# Mutating a minibinder against a GNAT acetyltransferase domain protein

The target, an acetyltransferase (GNAT) domain-containing protein from Alphaproteobacteria: MAEYPLVTGHAAWVALATPPPGIAFAREEGRLDPAEYTALVRASGLVRPVDDAARMAAMVAGSNLIVTARDATGRLLGAARSFTDFAYGCYLSDLCVDPAGQGQGIGRALIAETKRILGPGCMLLLLSAPDPMTWYPKLGMERVANGFIIRRDG

The starting minibinder, 71 residues long: MEVEELRKELKEKAKELAERGLKNAKLDTNNPSVWMLGFDDAKGRSIFVGAIRDSAEQLEFMIKIAKKALK

Backbone model:
């Protein structure tokens, strides 16, 4: 079984927080249009309740850290939508990249930029969908065995 | 515009961002291929953009972002 080296330490993750050339990262919590975000989620293939406009809007409004990736025309090519206290823990709920922006390292860089914003004392945690389960170890993220869940209905 | 002129303008814009009082303004030129501009906007929210140092198009984009923040 192939094992990928871990990226350990905050400074190592900060070094990876480089937007691909021609891409700007910005924080847009509190001002991101839910319809624009929903279109990104739909295009990315991430399974979310994209046909329930009220629920999608609640998800955007309820998140206190949203890092976007936009190109020079202002097109939203990616986003990392998270919940955090900025002091100890952060849950990265959605990582989305438009197919037009895939292959440039936007997803990896959004994770690293999120970690850079959080600071050294704040962990970044996520749950992977089945398909990308092998992608996060390739980025250097540690798999943990101590997670527990009460599933949502729908 | 020539890449060298764009790089000079970008250094000037990065200095202007700091003089305007936007926090954490920094133009990082240490990478031999890519320049990185970072700063917090007037609302304290981080902006971070990269450009290939030899790409006029990408340097112009980075300058445009700086100019927008200075308006």
């Amino acid at each position: 079984m192939a094992e990928y080296p871990l990226v350990t330490g905050h400074a190592a993750w900060v070094a990876l927080a480089t937007p691909p050339p021609g891409i700007a990262f910005a924080r847009e919590e509190g001002r991101l249009d839910p319809a624009e975000y929903t279109a990104l989620v739909r295009a990315s293939g991430l399974v979310r309740p994209v046909d329930d406009a009220a629920r999608m809007a609640a998800m955007v409004a309820g998140s206190n850290l949203i890092v976007t990736a936009r190109d020079a025309t202002g097109r939203l090519l990616g986003a990392a939508r998270s919940f955090t206290d900025f002091a100890y823990g952060c849950y990265l709920s959605d990582l989305c990249v438009d197919p037009a922006g895939q292959g440039q390292g936007i997803g990896r860089a959004l994770i690293a930029e999120t970690k850079r914003i959080l600071g050294p004392g704040c962990m970044l945690l996520l749950l992977s969908a089945p398909d990308p389960m092998t992608w996060y170890p390739k980025l250097g993220m540690e798999r943990v065995a101590n997670g527990f869940i009460i599933r949502r209905d729908g | 515009m020539e890449v060298e002129e764009l790089r000079k303008e970008l250094k000037e814009k990065a200095k202007e961002l700091a003089e305007r009082g936007l926090k954490n303004a920094k133009l990082d030129t240490n990478n031999p291929s890519v320049w990185m501009l970072g700063f917090d906007d007037a609302k304290g929210r981080s902006i971070f953009v990269g450009a290939i140092r030899d790409s006029a198009e990408q340097l112009e984009f980075m300058i445009k972002i700086a100019k927008k923040a200075l308006k």

The target site includes a proline-rich loop (T18 to I23), a strand (A24 to R27), loops carrying E29, R31, D71 and A72, and helical residues E113, R116 and I117. Every structure and binding verdict here comes from computation, not experiment.

Each design mutates the parent, the best design so far. The starting binder has no reliably modelled placement, so its contacts are unknown.

## V to F at position 49

What does a larger hydrophobic side chain do in the binder's third strand?

Prediction: This design is expected to be a weaker binder. Its placement is uncertain, and the parent stays.

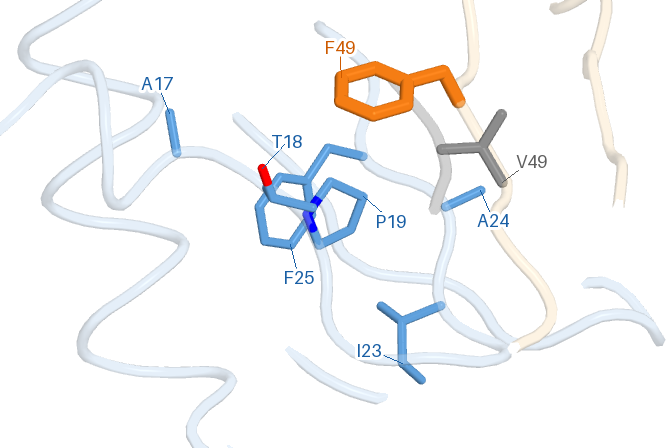
V to F at position 49, old side chain gray and new orange, with target A17 to P19 and I23 to F25 in blue. In every panel, a dashed line is a polar contact in that particular model; only those that persist from model to model count as bonds in the text.

## S to A at position 46

What if the same strand loses a hydroxyl?

Prediction: Predicted affinity decreases, with no dependable pose to explain why.

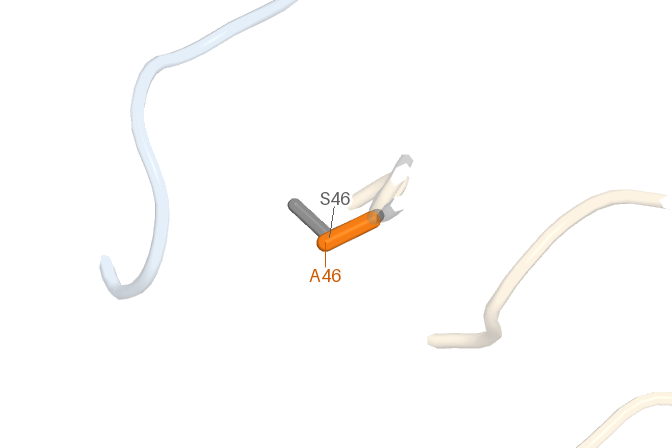
S to A at position 46, with the old binder overlaid on the new pose.

## F to E at position 61

Can an acid replace an aromatic ring in the binder's second helix?

Prediction: The mutation is predicted to destabilize the complex. Docking remains unresolved.

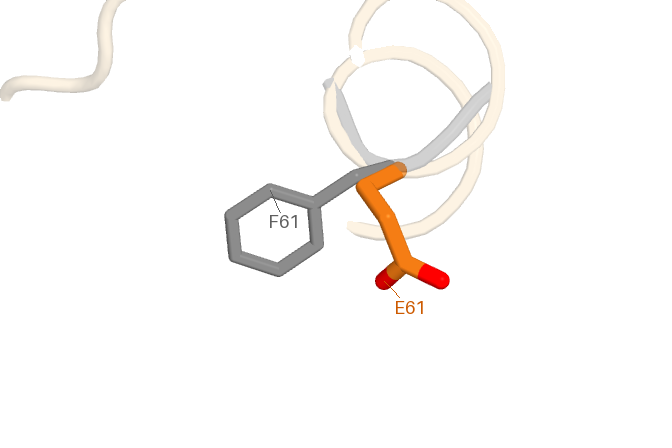
F to E at position 61, with the old binder overlaid on the new pose.

## S to R at position 46

Does a long, positive side chain suit the third strand?

Prediction: A weaker binder is expected, again without trustworthy contacts.

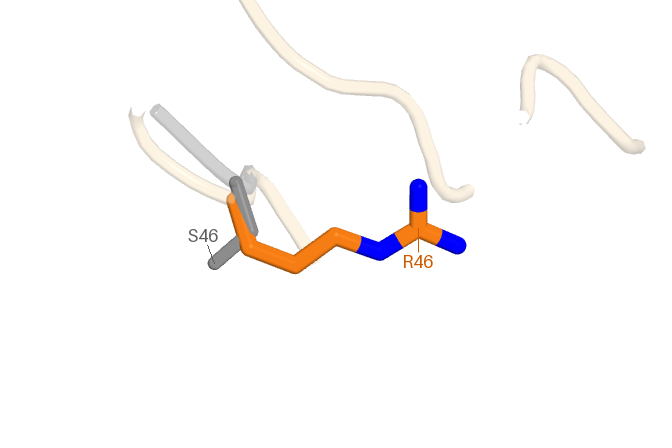
S to R at position 46, with the old binder overlaid on the new pose.

## G to S at position 50, F to R at position 61

How do polar side chains fare in the third strand and second helix together?

Prediction: Predicted affinity decreases. Neither mutation can be singled out, and the pose is unsettled.

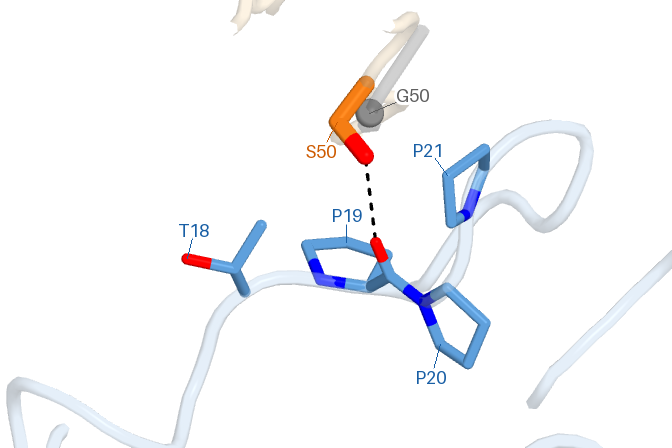
G to S at position 50, with target T18 to P21.

## D to H at position 41

What happens when the binder's second strand loses a negative charge?

Prediction: Histidine is predicted to destabilize the complex, whose geometry stays uncertain.

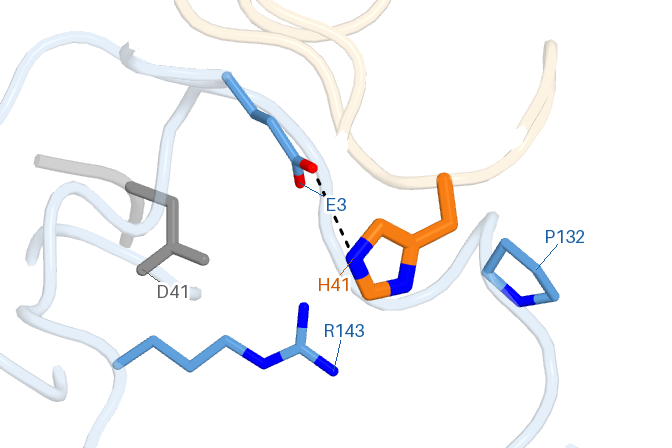
D to H at position 41, binders overlaid, with target E3, P132 and R143.

## S to M at position 46

Would a flexible hydrophobic side chain serve this third-strand position?

Prediction: Predicted affinity decreases, with no reliable placement. The starting design remains the parent.

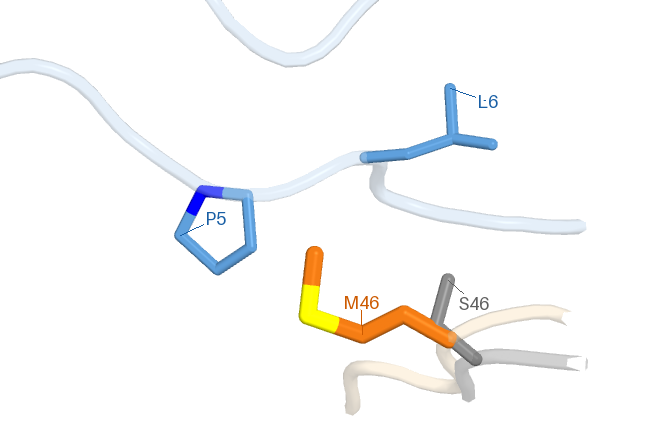
S to M at position 46, binders overlaid, with target P5 and L6.

## G to R at position 38

What if a second-strand glycine, with no known contacts, becomes arginine?

Prediction: This design is expected to be a far stronger binder and becomes the parent. It adopts a defined pose, with R38 forming a salt bridge to target E113 and lying against target R116 despite their like charges. The bridge probably helps anchor the binder.

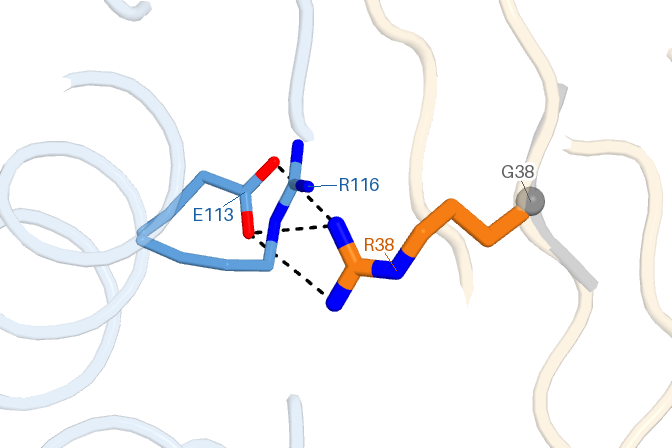
G to R at position 38, with target E113 and R116.

## F to T at position 48, K to R at position 64

Third-strand F48 touches target A17, P19 and E113 and pairs backbones with F25. Second-helix K64 has no lasting contact. What does replacing both do?

Prediction: Predicted affinity increases, and both mutations are kept. T48 retains the P19 and F25 contacts and hydrogen-bonds to E113, while R64 bonds to the target's A72 backbone. Binder R38 gains a hydrogen bond to the target's A17 backbone, and binder R45 a salt bridge to E29. These polar links may explain the gain, though neither mutation is isolated.

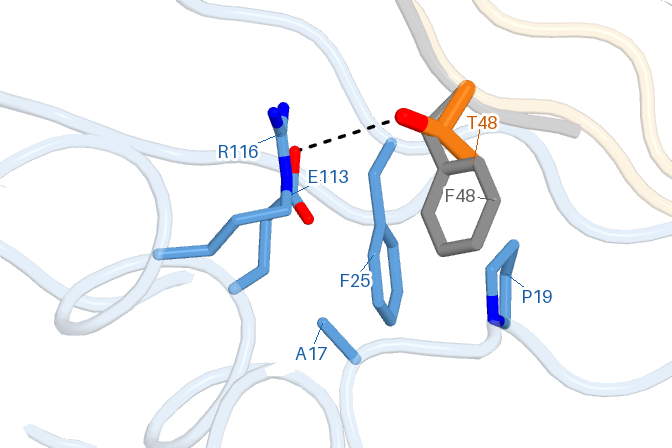
F to T at position 48, with target A17, P19, F25, E113 and R116.

## K to D at position 43

Binder loop residue K43 has no consistent target partner. Does reversing its charge matter?

Prediction: The reversal is predicted to stabilize the complex and carries forward. D43 forms a salt bridge with target R31, which binder R45 now touches, although binder S46 loses its hydrogen bond to E113. An acid likely suits this positive neighbor better than lysine.

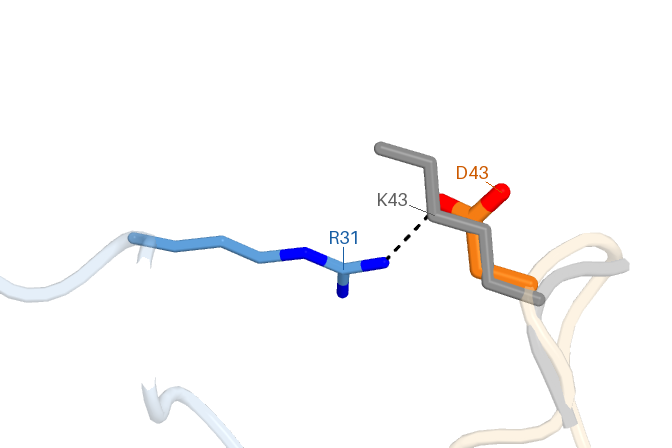
K to D at position 43, with target R31.

## R to Q at position 38

Binder R38 bridges to target E113, rests against R116 and bonds to the A17 backbone. How does neutral glutamine compare?

Prediction: Predicted affinity decreases, so arginine stays. Q38 only grazes E113 and R116, suggesting that arginine's reach and salt bridge outweigh any repulsion from R116.

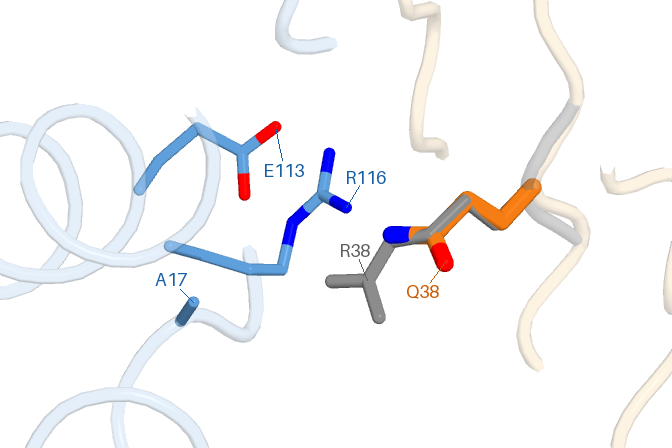
R to Q at position 38, with target A17, E113 and R116.

## S to A at position 46, G to T at position 50

Binder S46 and G50 pair backbones with target R27 and G22, respectively. S46 also hydrogen-bonds to R116 and touches I117. What follows from changing both?

Prediction: A stronger binder is expected, and it becomes the parent. Both backbone bonds persist, with A46 nestling against R27 and I117, and T50 against target P21. Binder T48 picks up a hydrogen bond to R116, while binder M36 leaves target T18. Closer packing may be responsible. Alanine alone fared worse in the starting design, so either its context matters or T50 supplies the gain.

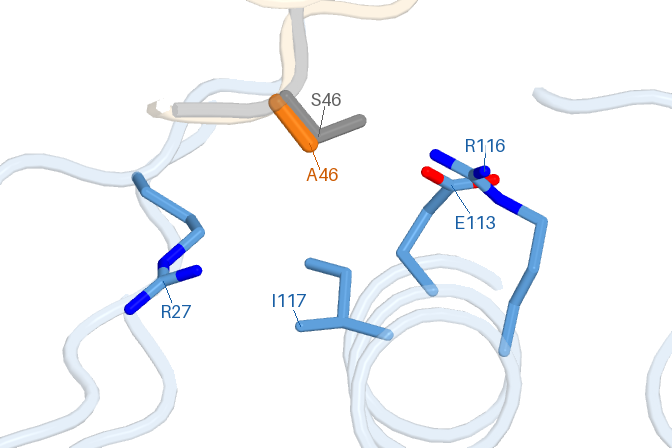
S to A at position 46, with target R27, E113, R116 and I117.

## N to Y at position 31, Q to M at position 58

Binder loop residue N31 skims target T18, and second-helix Q58 lies against target P21 and G22. How do more hydrophobic replacements fare?

Prediction: They are predicted to destabilize the complex greatly and are dropped. Y31 just brushes target R116, M58 contacts G22, I23, A24 and A72, and the binder shifts. Despite new contacts elsewhere, the salt bridges from binder R38 to E113 and binder D41 to R31 disappear, plausibly causing the decline.

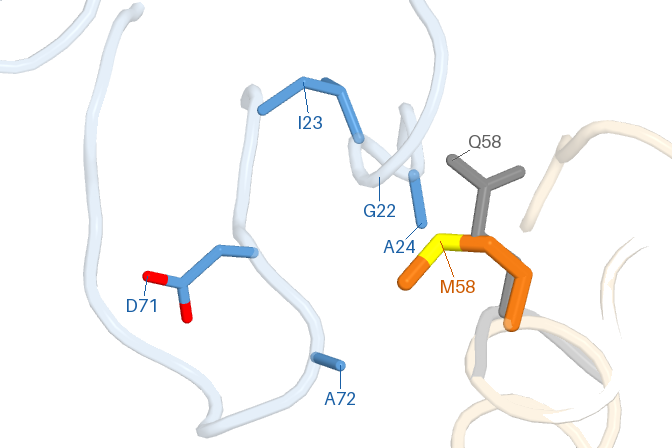
Q to M at position 58, binders overlaid, with target G22 to A24, D71 and A72.

## R to Q at position 45

Third-strand R45 lies against target R27 and like-charged R31, and holds E29 through a salt bridge and a hydrogen bond to its backbone. What does removing the charge do?

Prediction: Predicted affinity decreases, and the parent stands. Q45 keeps the packing and the bond to E29's backbone and adds a hydrogen bond to R27, apparently too little to replace the salt bridge.

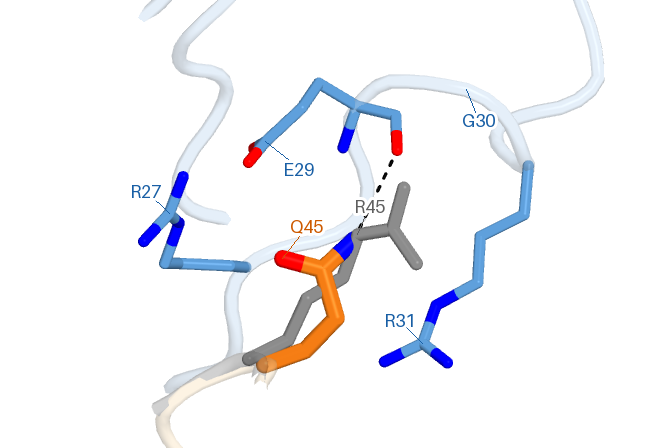
R to Q at position 45, with target R27 and E29 to R31.

## R to N at position 38, G to W at position 44

Binder R38 engages target E113 and R116, while third-strand G44 hardly meets R27. What if one shrinks and the other grows?

Prediction: The result is expected to be a much weaker binder and is discarded. N38 has no persistent contact, and W44 still scarcely reaches R27. Losing the salt bridge probably hurts, and tryptophan may add strain.

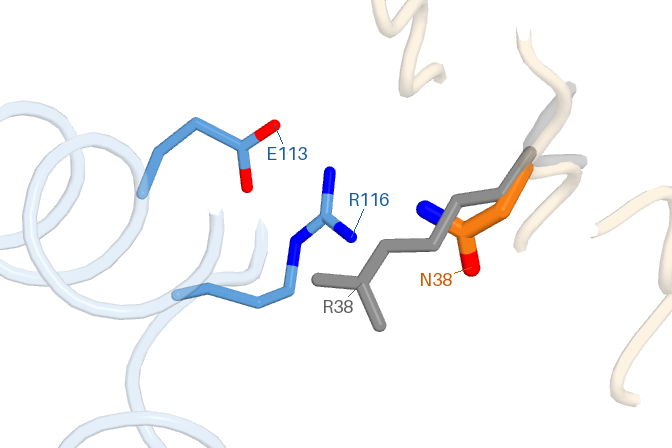
R to N at position 38, with target E113 and R116.

## R to K at position 45, F to S at position 61

Binder R45 contacts target R27, E29 and R31, while F61 covers target G22, I23, A24, D71 and A72. Do lysine and serine suit these surroundings?

Prediction: The pair is predicted to destabilize the complex, so neither is kept. K45 preserves the E29 salt bridge but loses the hydrogen bond to that backbone and sits near positive R27. S61 merely grazes A72. Either change could contribute.

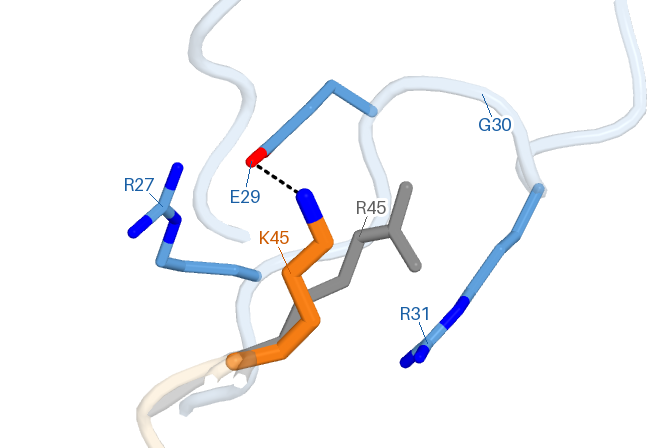
R to K at position 45, with target R27 and E29 to R31.

## F to V at position 61, R to H at position 64

Binder F61 spans that same patch, and R64 bonds to the target's A72 backbone. How does the helix fare with shorter side chains?

Prediction: Predicted affinity decreases sharply, leaving the parent unchanged. V61 touches only A72, and H64 finds no stable partner. Both probably lack the necessary reach.

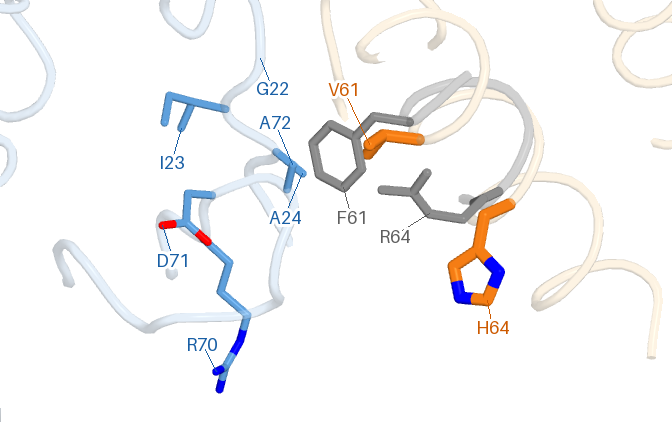
F to V at position 61 and R to H at position 64, with target G22 to A24 and R70 to A72.

## I to L at position 47, Q to L at position 58

Third-strand I47 rests on target A26, and binder Q58 on P21 and G22. What does leucine do at both?

Prediction: This design is expected to be a weaker binder and is set aside. The leucines keep those partners, but binder T48 loses its hydrogen bond to R116 and binder F61 its contact with I23. The cost may therefore be indirect.

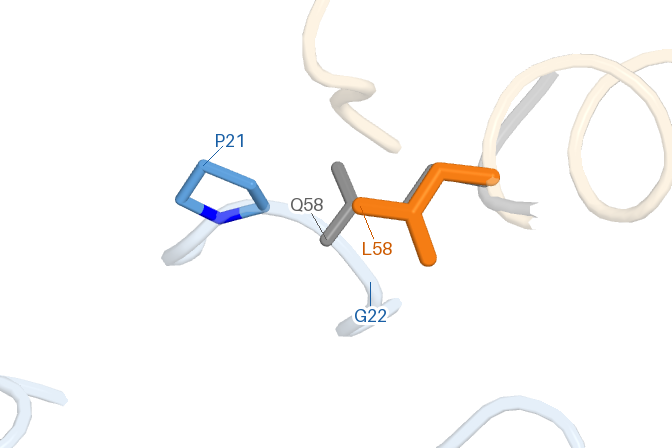
Q to L at position 58, with target P21 and G22.

## The final design and what this target wants

The best design carries R38, D43, A46, T48, T50 and R64, and is expected to be a far stronger binder than the start, with a confidently modelled interface.

Its sequence: MEVEELRKELKEKAKELAERGLKNAKLDTNNPSVWMLRFDDADGRAITVTAIRDSAEQLEFMIRIAKKALK

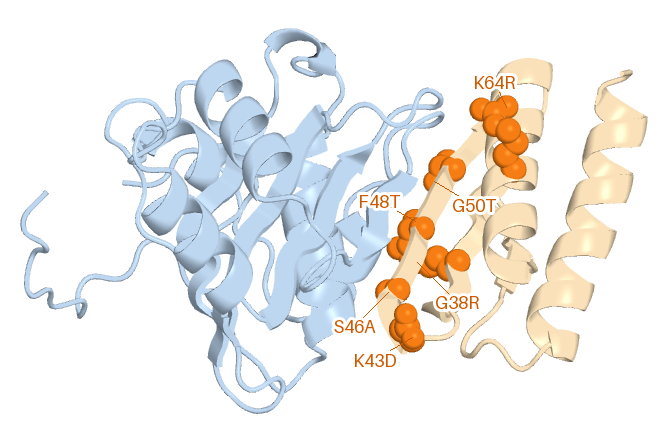
The final complex, target pale blue and binder pale orange, with mutated side chains as orange spheres.

The predictions favor a binder strand whose positions 46, 48 and 50 pair backbones with target R27, F25 and G22. Compact side chains fit there, although their benefits appear only in paired mutations: alanine at 46 against I117, threonine at 48 bonding to E113 and R116, and threonine at 50 against P21.

Around that strand, they favor complementary charges: arginine at 38 for target E113, arginine at 45 for E29, and acids at 41 and 43 for R31. On the binder's helix, they favor an aromatic ring at 61 over target G22 to A24, D71 and A72, and a long hydrogen-bond donor at 64.

They disfavor neutralizing 38 or 45, and the paired mutations that shrink 61 or make 58 hydrophobic. In these models, a new contact does not necessarily repay a lost salt bridge.